Mutating a nanobody against an archaeal nucleotidyl transferase domain protein

The target, an archaeal polymerase nucleotidyl transferase domain-containing protein, had this sequence: MGSPTDGLVRRLQRFRRKVAGRYKIERMILFGSYARGRTHRFSDVDLIVVSPRFRRKNISARASPLYLEWDLELPVDFLCYTPEEFEALSKRPSLVREALGEGITIPV

The binder, a nanobody, began with this sequence: QLQLVESGGGLVQAGGSLRLSCTASGSTYNMGWFRQGPGKEREFVAVIKATGGRKYYVDSVKGRFTISRDNAKNTLYLQMNSLKSEDTAVYYCAAVDEEDLGDVYWGKGTRVTVSS

Predicted structure:
């Protein structure tokens, strides 16, 4: 049997497929408590989403379409970056660098 | 071109209730409410899915706010109970068009002010 995290990763993969063509998602990374396996019933699903479609958009405008498409019955927090922002943040202490180390990449 | 018009905002005392409405000019897919408080970024409040009518809320409003829709009238609702001062914001209706992928359509907003 897969772990509870494996079940979540499969559900997130379906979500990514649902939105990927519309939003040109280059990366989706699960991080935080679910990636570490340290969850309780109020834990957020923490997701990094990387897309060139986020250029010239503020934080709320980037995440709004993802919230409208979200179909898992779990609290979610989207951290939305352009590819350029993601690359820059990966090179210094940041949530992005932590996610690259301990996160789980959600495949297409 | 989809147009969204909100109504129902106003001044209300803490602990009070308001019901917001949003009428769409045509058929919609998923619809939701966002809000922007003074000096803040626009934030997610609630969404109702086109298929199955499933609902999702930001944690700060769970148990107090109820999203609903009447597809025959192309109207989205937000029932807001037990209002708090931190609920003060301009509330925006939002929709995703199934055929116009990636675009979010926005209303102009309706202002809600919660006084103590």
């Amino acid at each position: 049997m897969g772990s509870p995290t494996d079940g979540l990763v499969r559900r997130l993969q379906r979500f990514r497929r649902k939105v990927a063509g519309r939003y040109k998602i280059e990366r989706m990374i699960l991080f935080g408590s679910y990636a570490r396996g340290r969850t309780h019933r109020f834990s957020d699903v923490d997701l990094i989403v990387v897309s060139p479609r986020f250029r010239r958009k503020n934080i709320s405008a980037r995440a709004s379409p993802l919230y409208l498409e979200w179909d898992l019955e779990l609290p979610v927090d989207f951290l939305c970056y352009t590819p350029e922002e993601f690359e820059a943040l990966s090179k210094r202490p940041s949530l992005v660098r932590e996610a690259l180390g301990e996160g789980i990449t959600i495949p297409v | 071109q989809l147009q969204l018009v909100e109504s129902g905002g106003g001044l209300v005392q803490a602990g009070g209730s308001l019901r917001l409405s949003c009428t769409a000019s045509g058929s919609t897919y998923n619809m939701g409410w966002f809000r922007q408080g003074p000096g803040k970024e626009r934030e997610f409040v609630a969404v109702i899915k086109a298929t199955g009518g499933r609902k999702y809320y930001v944690d700060s409003v769970k148990g107090r706010f109820t999203i609903s829709r009447d597809n025959a009238k192309n109207t989205l609702y937000l029932q807001m109970n037990s209002l708090k001062s931190e609920d003060t914001a301009v509330y925006y209706c939002a929709a995703v068009d199934e055929e116009d992928l990636g675009d979010v359509y926005w209303g102009k907003g309706t202002r809600v002010t919660v006084s103590s």

The site combined helical target residues, including Arg22, Ser64, Tyr67 and Leu68, with a loop running on from Trp70. Binder residues Phe34, Val47, Val96 and Val104 gathered around target Leu68, while binder Asn30 and Lys49 hydrogen-bonded to its backbone. Binder Arg54 formed a salt bridge with target Glu73. Numbering here is sequential along each chain and follows no antibody scheme.

All structures were predicted, and all changes in binding were computed from them rather than measured. Each variant was compared with the baseline, the best design up to that point.

Val96, early in the binder's CDR3 loop, was mutated to Pro, and predicted affinity rose. Both side chains rested against target Leu68, but binder Arg54 gained a hydrogen bond to the backbone of target Asp71. Proline restricts backbone motion, so it may have favored a useful loop shape. This variant became the baseline.

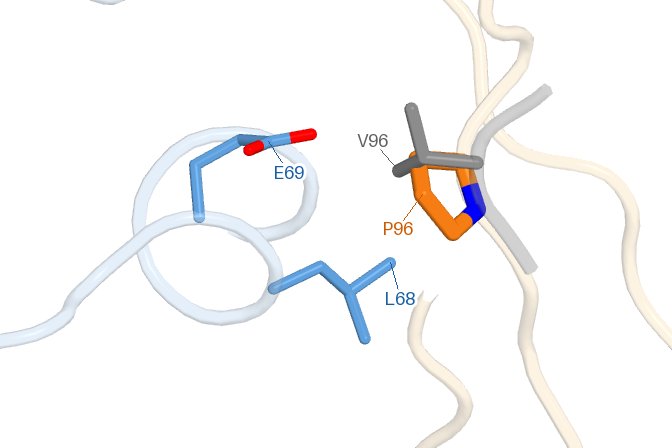
Binder Val96 to Pro beside target Leu68 and Glu69, with the old side chain gray, the new one orange and target residues blue. In every panel, a dashed line is a polar contact in that particular model; some don't hold up in repeat predictions, and the text doesn't count them.

Changing Val47 to Lys, at the edge of the binder's CDR2, sent computed binding down sharply. Valine had lain against target Leu68, whereas the variant could not be placed reliably on the target. A long, charged side chain probably suited this hydrophobic spot poorly.

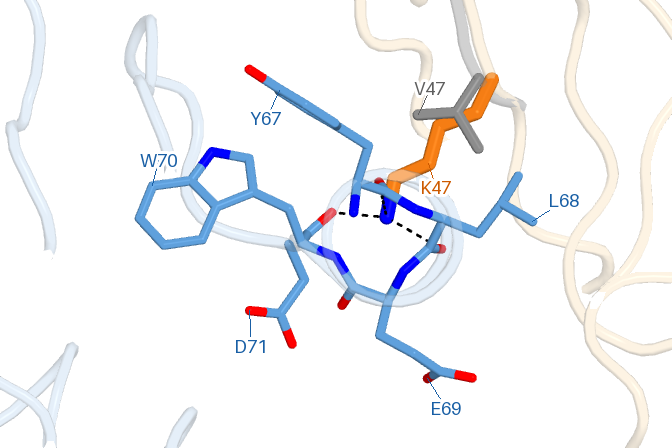
Binder Val47 to Lys, with target residues Tyr67 through Asp71.

Pro96 to Glu and Val104 to His, both in CDR3, made the modelled interaction much weaker. His104 kept contact with target Pro65 and Leu68 and hydrogen-bonded to Ser64, but Glu96 brought a negative charge near target Glu69. Among other losses, binder Phe34 no longer met target Leu68. Repulsion and disturbed packing were plausible causes, though the two mutations were not separated.

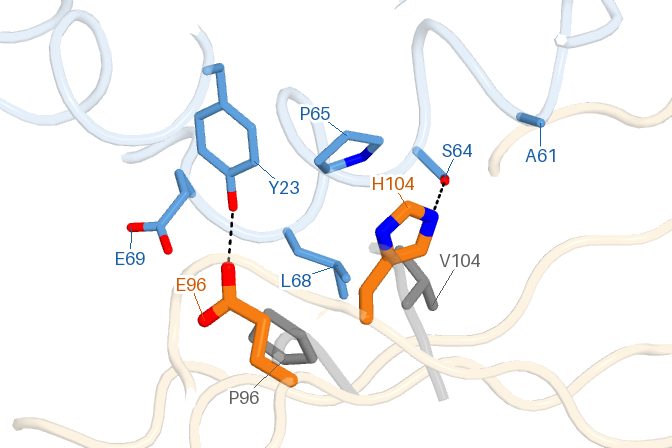
Binder Pro96 to Glu and Val104 to His, with target Ser64, Pro65, Leu68 and Glu69.

When Asn30 to Gln in CDR1 was paired with Gly102 to Arg in CDR3, predicted affinity fell. Gln30 preserved the hydrogen bond to the backbone of target Leu68. Arg102 lost glycine's backbone bond to target Lys57 and lay against target Arg53, another positive residue. That repulsion may have outweighed new contacts from binder Tyr29 and Leu101, although Gln30 could also have contributed.

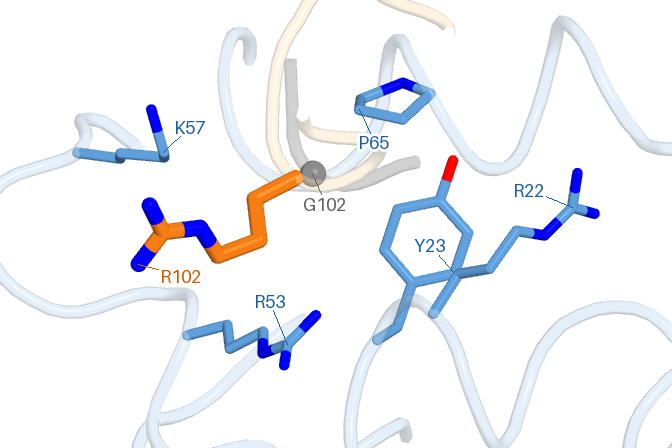
Binder Gly102 to Arg, with target Tyr23, Arg53 and Lys57.

Gly32 to Val, just after CDR1, together with Pro96 to His was expected to reduce affinity greatly. Gly32 had only grazed target Leu68, and Pro96 had sat against it. The variant had no dependable bound structure. Larger side chains may have crowded the leucine, but neither could be singled out.

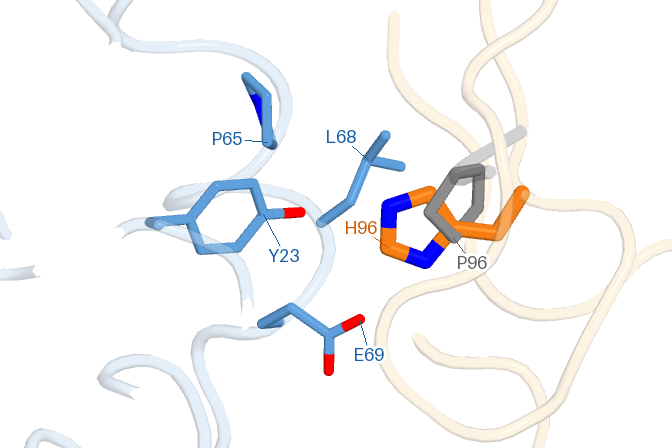
Binder Pro96 to His, with target Tyr23, Pro65, Leu68 and Glu69.

Mutating Gly102 to Ile left computed binding about level. Isoleucine exchanged the backbone hydrogen bond to target Lys57 for packing against target Tyr23, Arg53 and Lys57, while binder Arg54 lost its bond to target Asp71. Gains and losses apparently balanced, and the baseline kept glycine.

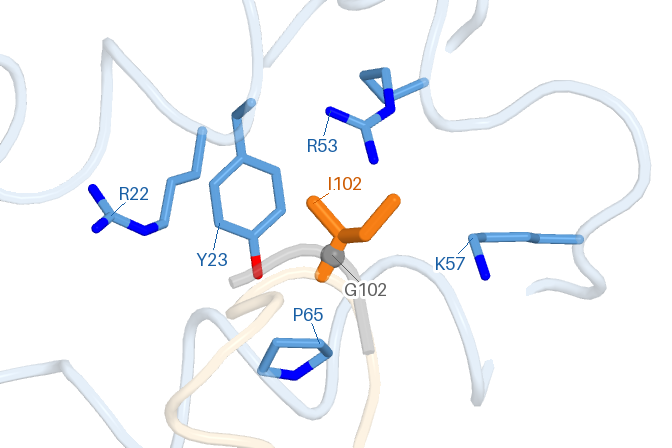
Binder Gly102 to Ile, with target Tyr23, Arg53 and Lys57.

With Asn30 to His, the modelled interaction got weaker. Asparagine's hydrogen bond to the backbone of target Leu68 gave way to faint contact with Leu68 and Glu69. The rigid ring probably could not position a donor as the amides of asparagine and glutamine had.

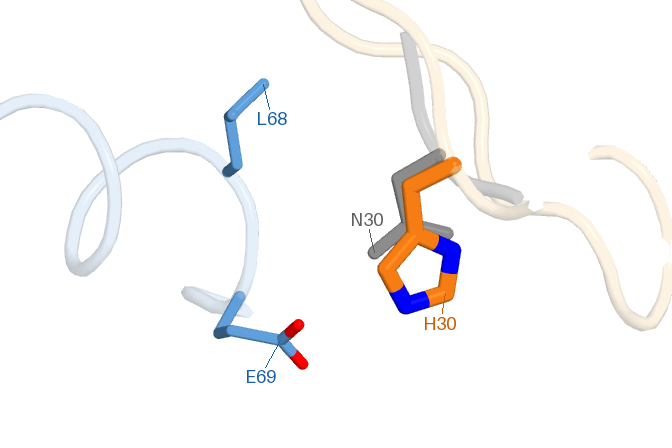
Binder Asn30 to His, with target Leu68 and Glu69.

Lys49 to Ser, in CDR2, made little difference to predicted affinity. Lysine had hydrogen-bonded to the target backbone at Leu68, Glu69 and Trp70, whereas serine made no lasting contact. Relief of repulsion from target Lys18, and a new bond from binder Tyr29 to target Glu69, may have compensated. Lysine was retained.

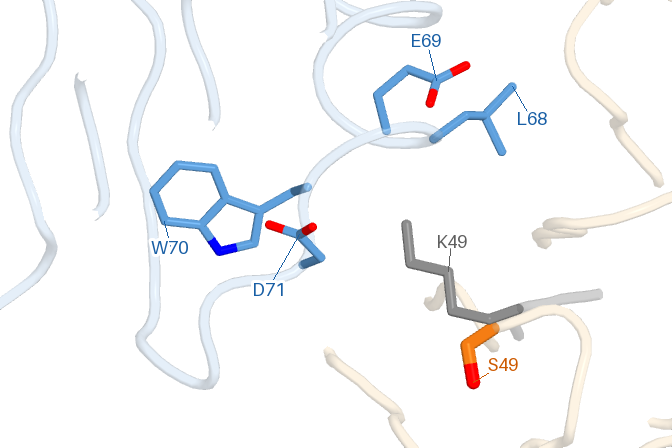
Binder Lys49 to Ser, with target residues Leu68 through Asp71.

After Leu101 to Lys in CDR3, computed binding stayed much the same. Lysine leaned on target Arg22 as leucine had, presumably through the hydrocarbon part of its side chain. Binder Arg54 lost its bond to the backbone of target Asp71 at no evident cost. The baseline was unchanged.

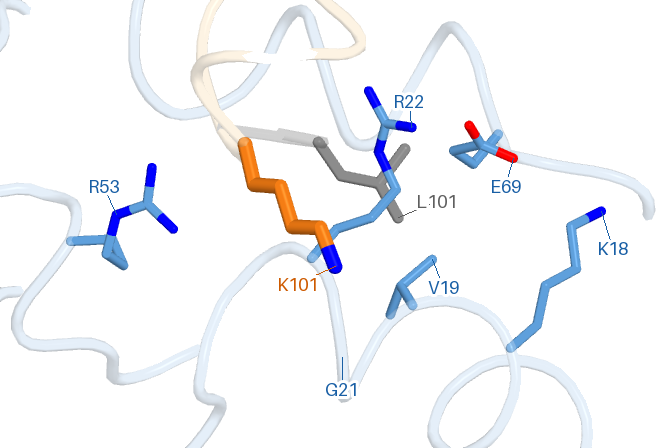
Binder Leu101 to Lys, with target Lys18, Arg22 and Arg53.

Tyr56 to Ile, on the strand following CDR2, strengthened the modelled interaction. In the starting model the tyrosine had engaged target Trp70 and Leu74 through Val76, but in the baseline it only brushed Trp70 and Leu72. Isoleucine settled against target Trp70, Asp71 and Glu73, suggesting that a compact, branched side chain fitted this loop better. Binder Tyr29 also gained packing and a hydrogen bond with target Glu69. Ile56 joined Pro96 in the baseline.

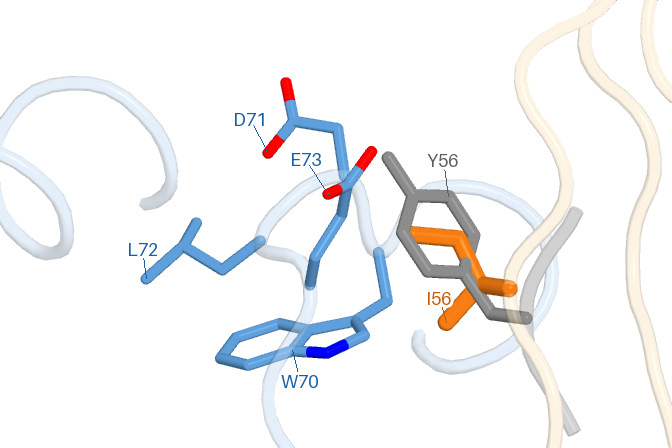
Binder Tyr56 to Ile, with target residues Trp70 through Glu73.

Val47 was mutated to Tyr, and predicted affinity fell steeply. In place of valine's fit against target Leu68, no convincing bound arrangement emerged. Since tyrosine is uncharged, bulk alone seemed enough to upset this position.

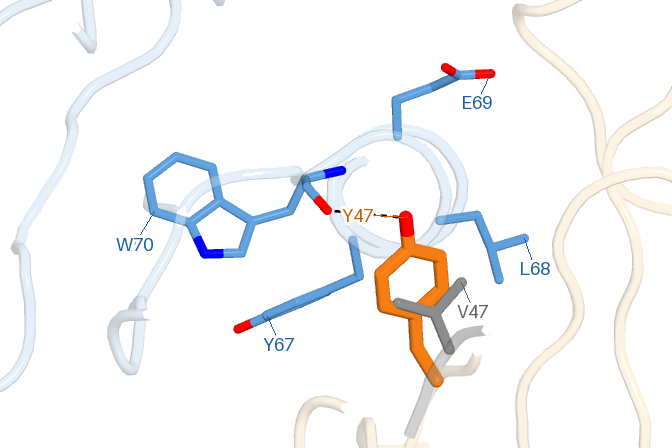
Binder Val47 to Tyr, with target residues Tyr67 through Trp70.

Combining Val47 to Arg with Ile56 to Asn drove computed binding far down. Arg47 still touched target Leu68 and bonded to the backbone of Trp70, while Asn56 traded isoleucine's packing for a bond to the backbone of target Leu72. However, binder Phe34 parted from target Tyr67, and binder Lys49 lost its bonds to target Leu68 and Glu69. The new polar contacts apparently could not repay the disruption, to which either mutation may have contributed.

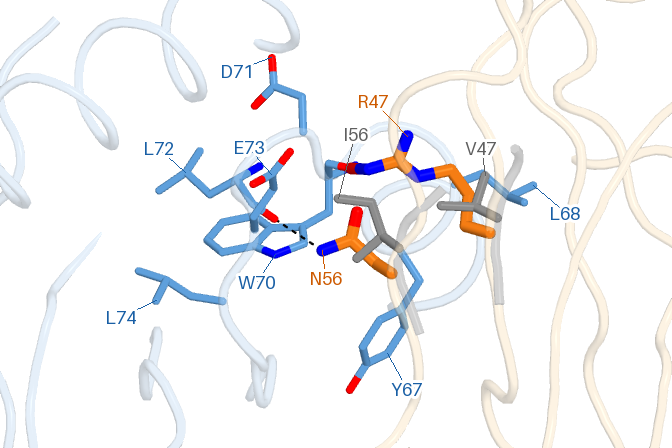
Binder Val47 to Arg and Ile56 to Asn, with target Tyr67, Leu68, Trp70 and Leu72.

Val47 to Trp was expected to reduce affinity severely. With the large indole replacing valine beside target Leu68, the binder found no well-defined position on the target. Hydrophobicity was evidently insufficient, and excess size was the simplest explanation shared by Lys, Tyr, Arg and Trp.

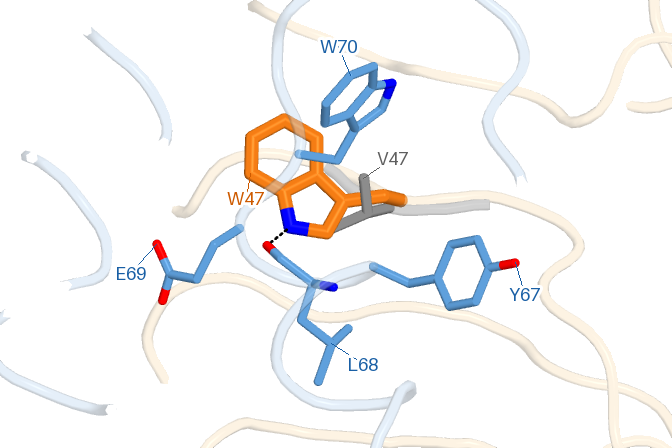
Binder Val47 to Trp, with target residues Tyr67 through Trp70.

Tyr29 to Ala in CDR1, made with Asp103 to Gly in CDR3, left the modelled interaction about as strong as before. Alanine gave up the packing and hydrogen bond with target Glu69, while position 103 remained at the fringe of target Lys57 and Pro65. The tyrosine contacts thus seemed dispensable, unless glycine offset their loss. Neither mutation was kept.

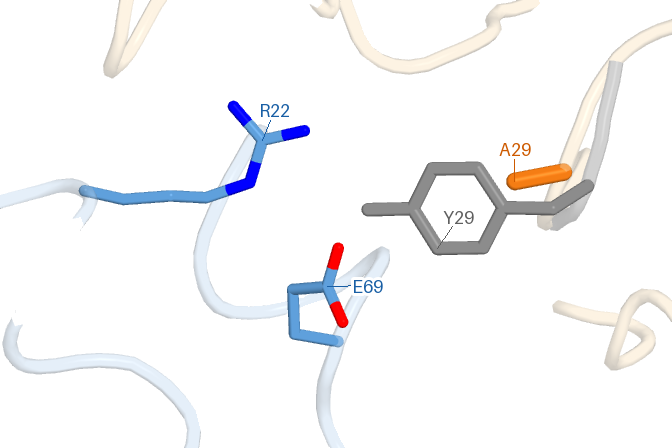
Binder Tyr29 to Ala, with target Arg22 and Glu69.

With the CDR3 mutations Asp97 to Trp and Leu101 to Glu, predicted affinity held roughly steady. Position 97, previously without a stable contact, gained a backbone hydrogen bond to target Arg22. Glu101 lost leucine's packing on that arginine and its backbone bond to target Arg53, and binder Gly102 released target Lys57. These effects may have cancelled, and the pair was set aside.

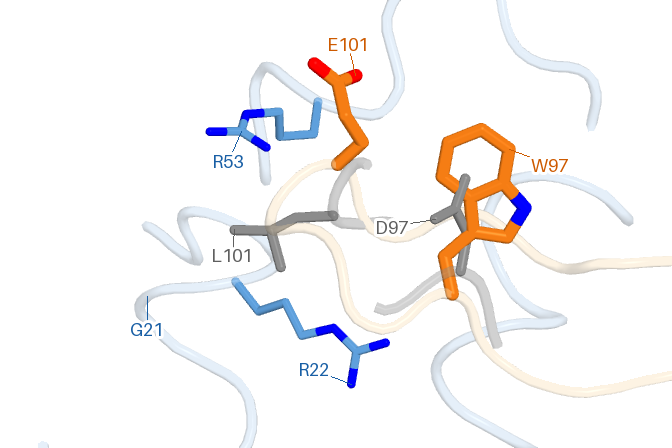
Binder Asp97 to Trp and Leu101 to Glu, with target Gly21, Arg22 and Arg53.

Leu101 to Val produced no clear change in computed binding. Valine preserved the contact with target Arg22 and the backbone bond to target Arg53, and it also reached target Tyr23. The extra contact apparently added little, so leucine stayed.

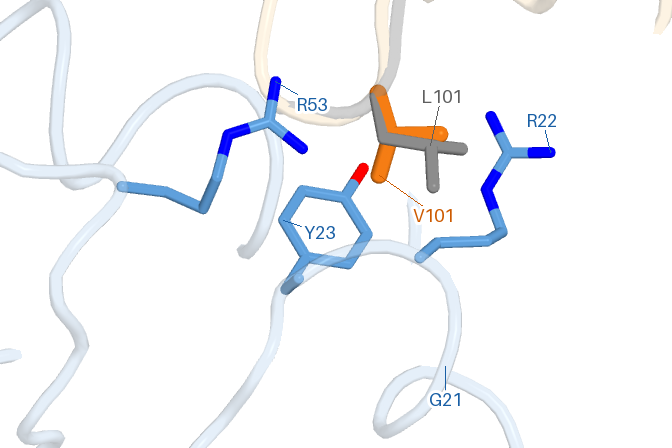
Binder Leu101 to Val, with target Arg22, Tyr23 and Arg53.

Gly32 to Gln made the modelled interaction far weaker. Glycine had lain just within reach of target Leu68, and the variant yielded no trustworthy complex. As with the earlier variant containing Val32, an added side chain may have occupied space needed by the leucine or the binder residues around it.

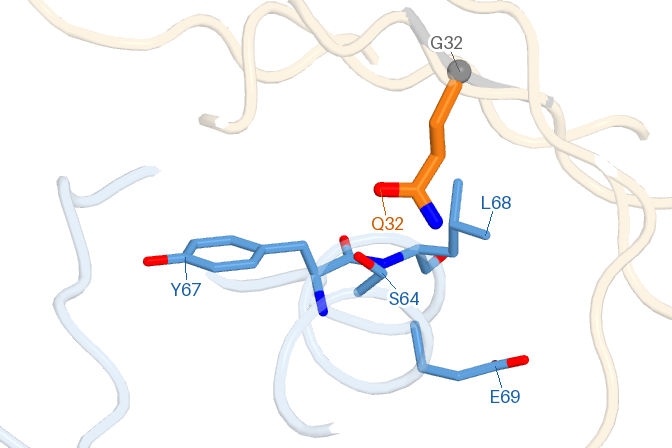
Binder Gly32 to Gln, laid onto the earlier design's pose, with target Ser64, Tyr67, Leu68 and Glu69.

Leu101 to Trp was expected to leave affinity essentially unchanged. Tryptophan only skimmed target Tyr23 and Arg53, losing leucine's packing on target Arg22 and its backbone bond to Arg53. Position 101 appeared tolerant of both size and charge, and the baseline stood.

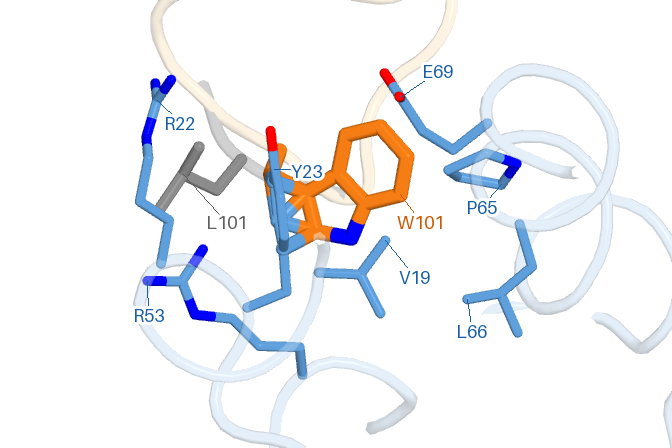
Binder Leu101 to Trp, with target Arg22, Tyr23 and Arg53.

When Leu101 to Pro accompanied Gly102 to Ile, predicted affinity rose. Pro101 stayed against target Arg22, and its backbone hydrogen bond moved from target Arg53 to Tyr23. Ile102 gave up glycine's bond to target Lys57 and nestled against target Tyr23, Arg53 and Phe54, while binder Asp103 formed a salt bridge with that lysine. Packing was lost between binder Pro96 and target Leu68, and between binder Val104 and target Ser64. Ile102 alone had been neutral in an earlier baseline, so proline may have reshaped the loop to seat it better, but Pro101 was never tested alone. Both mutations were kept.

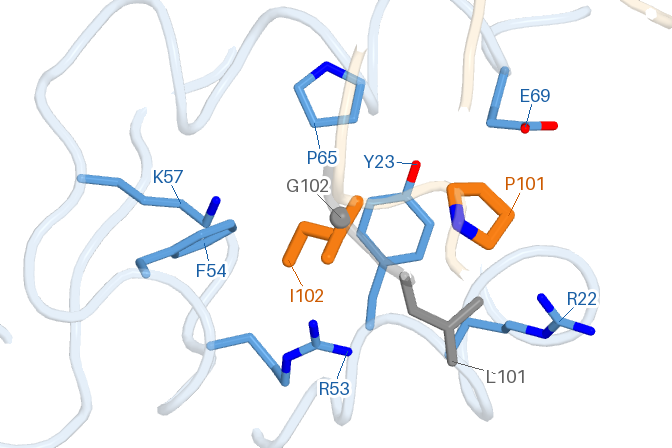
Binder Leu101 to Pro and Gly102 to Ile, with target Arg22, Tyr23, Arg53, Phe54 and Lys57.

The best design overall carried Tyr56 to Ile, Val96 to Pro, Leu101 to Pro and Gly102 to Ile. Its interface was modelled with confidence, and its predicted affinity was far above that of the starting nanobody.

Its sequence was: QLQLVESGGGLVQAGGSLRLSCTASGSTYNMGWFRQGPGKEREFVAVIKATGGRKIYVDSVKGRFTISRDNAKNTLYLQMNSLKSEDTAVYYCAAPDEEDPIDVYWGKGTRVTVSS

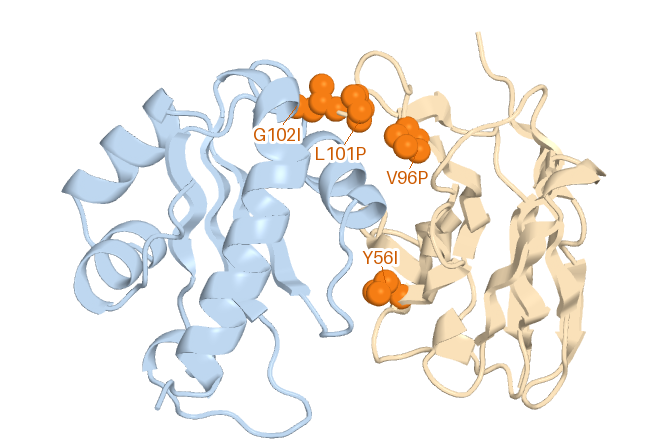
The whole final complex, with the target pale blue, the binder pale orange and side chains that differ from the start as orange spheres.

Taken together, the predictions favored a close-fitting hydrophobic surround for target Leu68, supplied by binder Phe34, Val47, Ala94 and Val104. Beside it, the binder's aromatic Phe44 and Trp106 covered target Tyr67 and Ser64, although they were never varied. This center did best with a small valine at binder position 47, glycine at 32, and asparagine at 30 to bond with the target backbone.

Around the center, the predictions favored isoleucine at binder position 56 against the target's Trp70 loop, proline at 96, and Pro101 with Ile102 against the target patch of Arg22, Tyr23, Arg53 and Phe54. Complementary charges accompanied this packing, with binder Arg54, Asp100 and Asp103 facing target Glu73, Arg53 and Lys57, respectively. Binder positions 29, 49 and 101 accepted the substitutions tried at little computed cost. Above all, the predictions argued against added bulk at binder positions 32 and 47. Less certainly, because the evidence came from paired mutations, they also argued against an acid at 96 near target Glu69 and a base at 102 near target Arg53.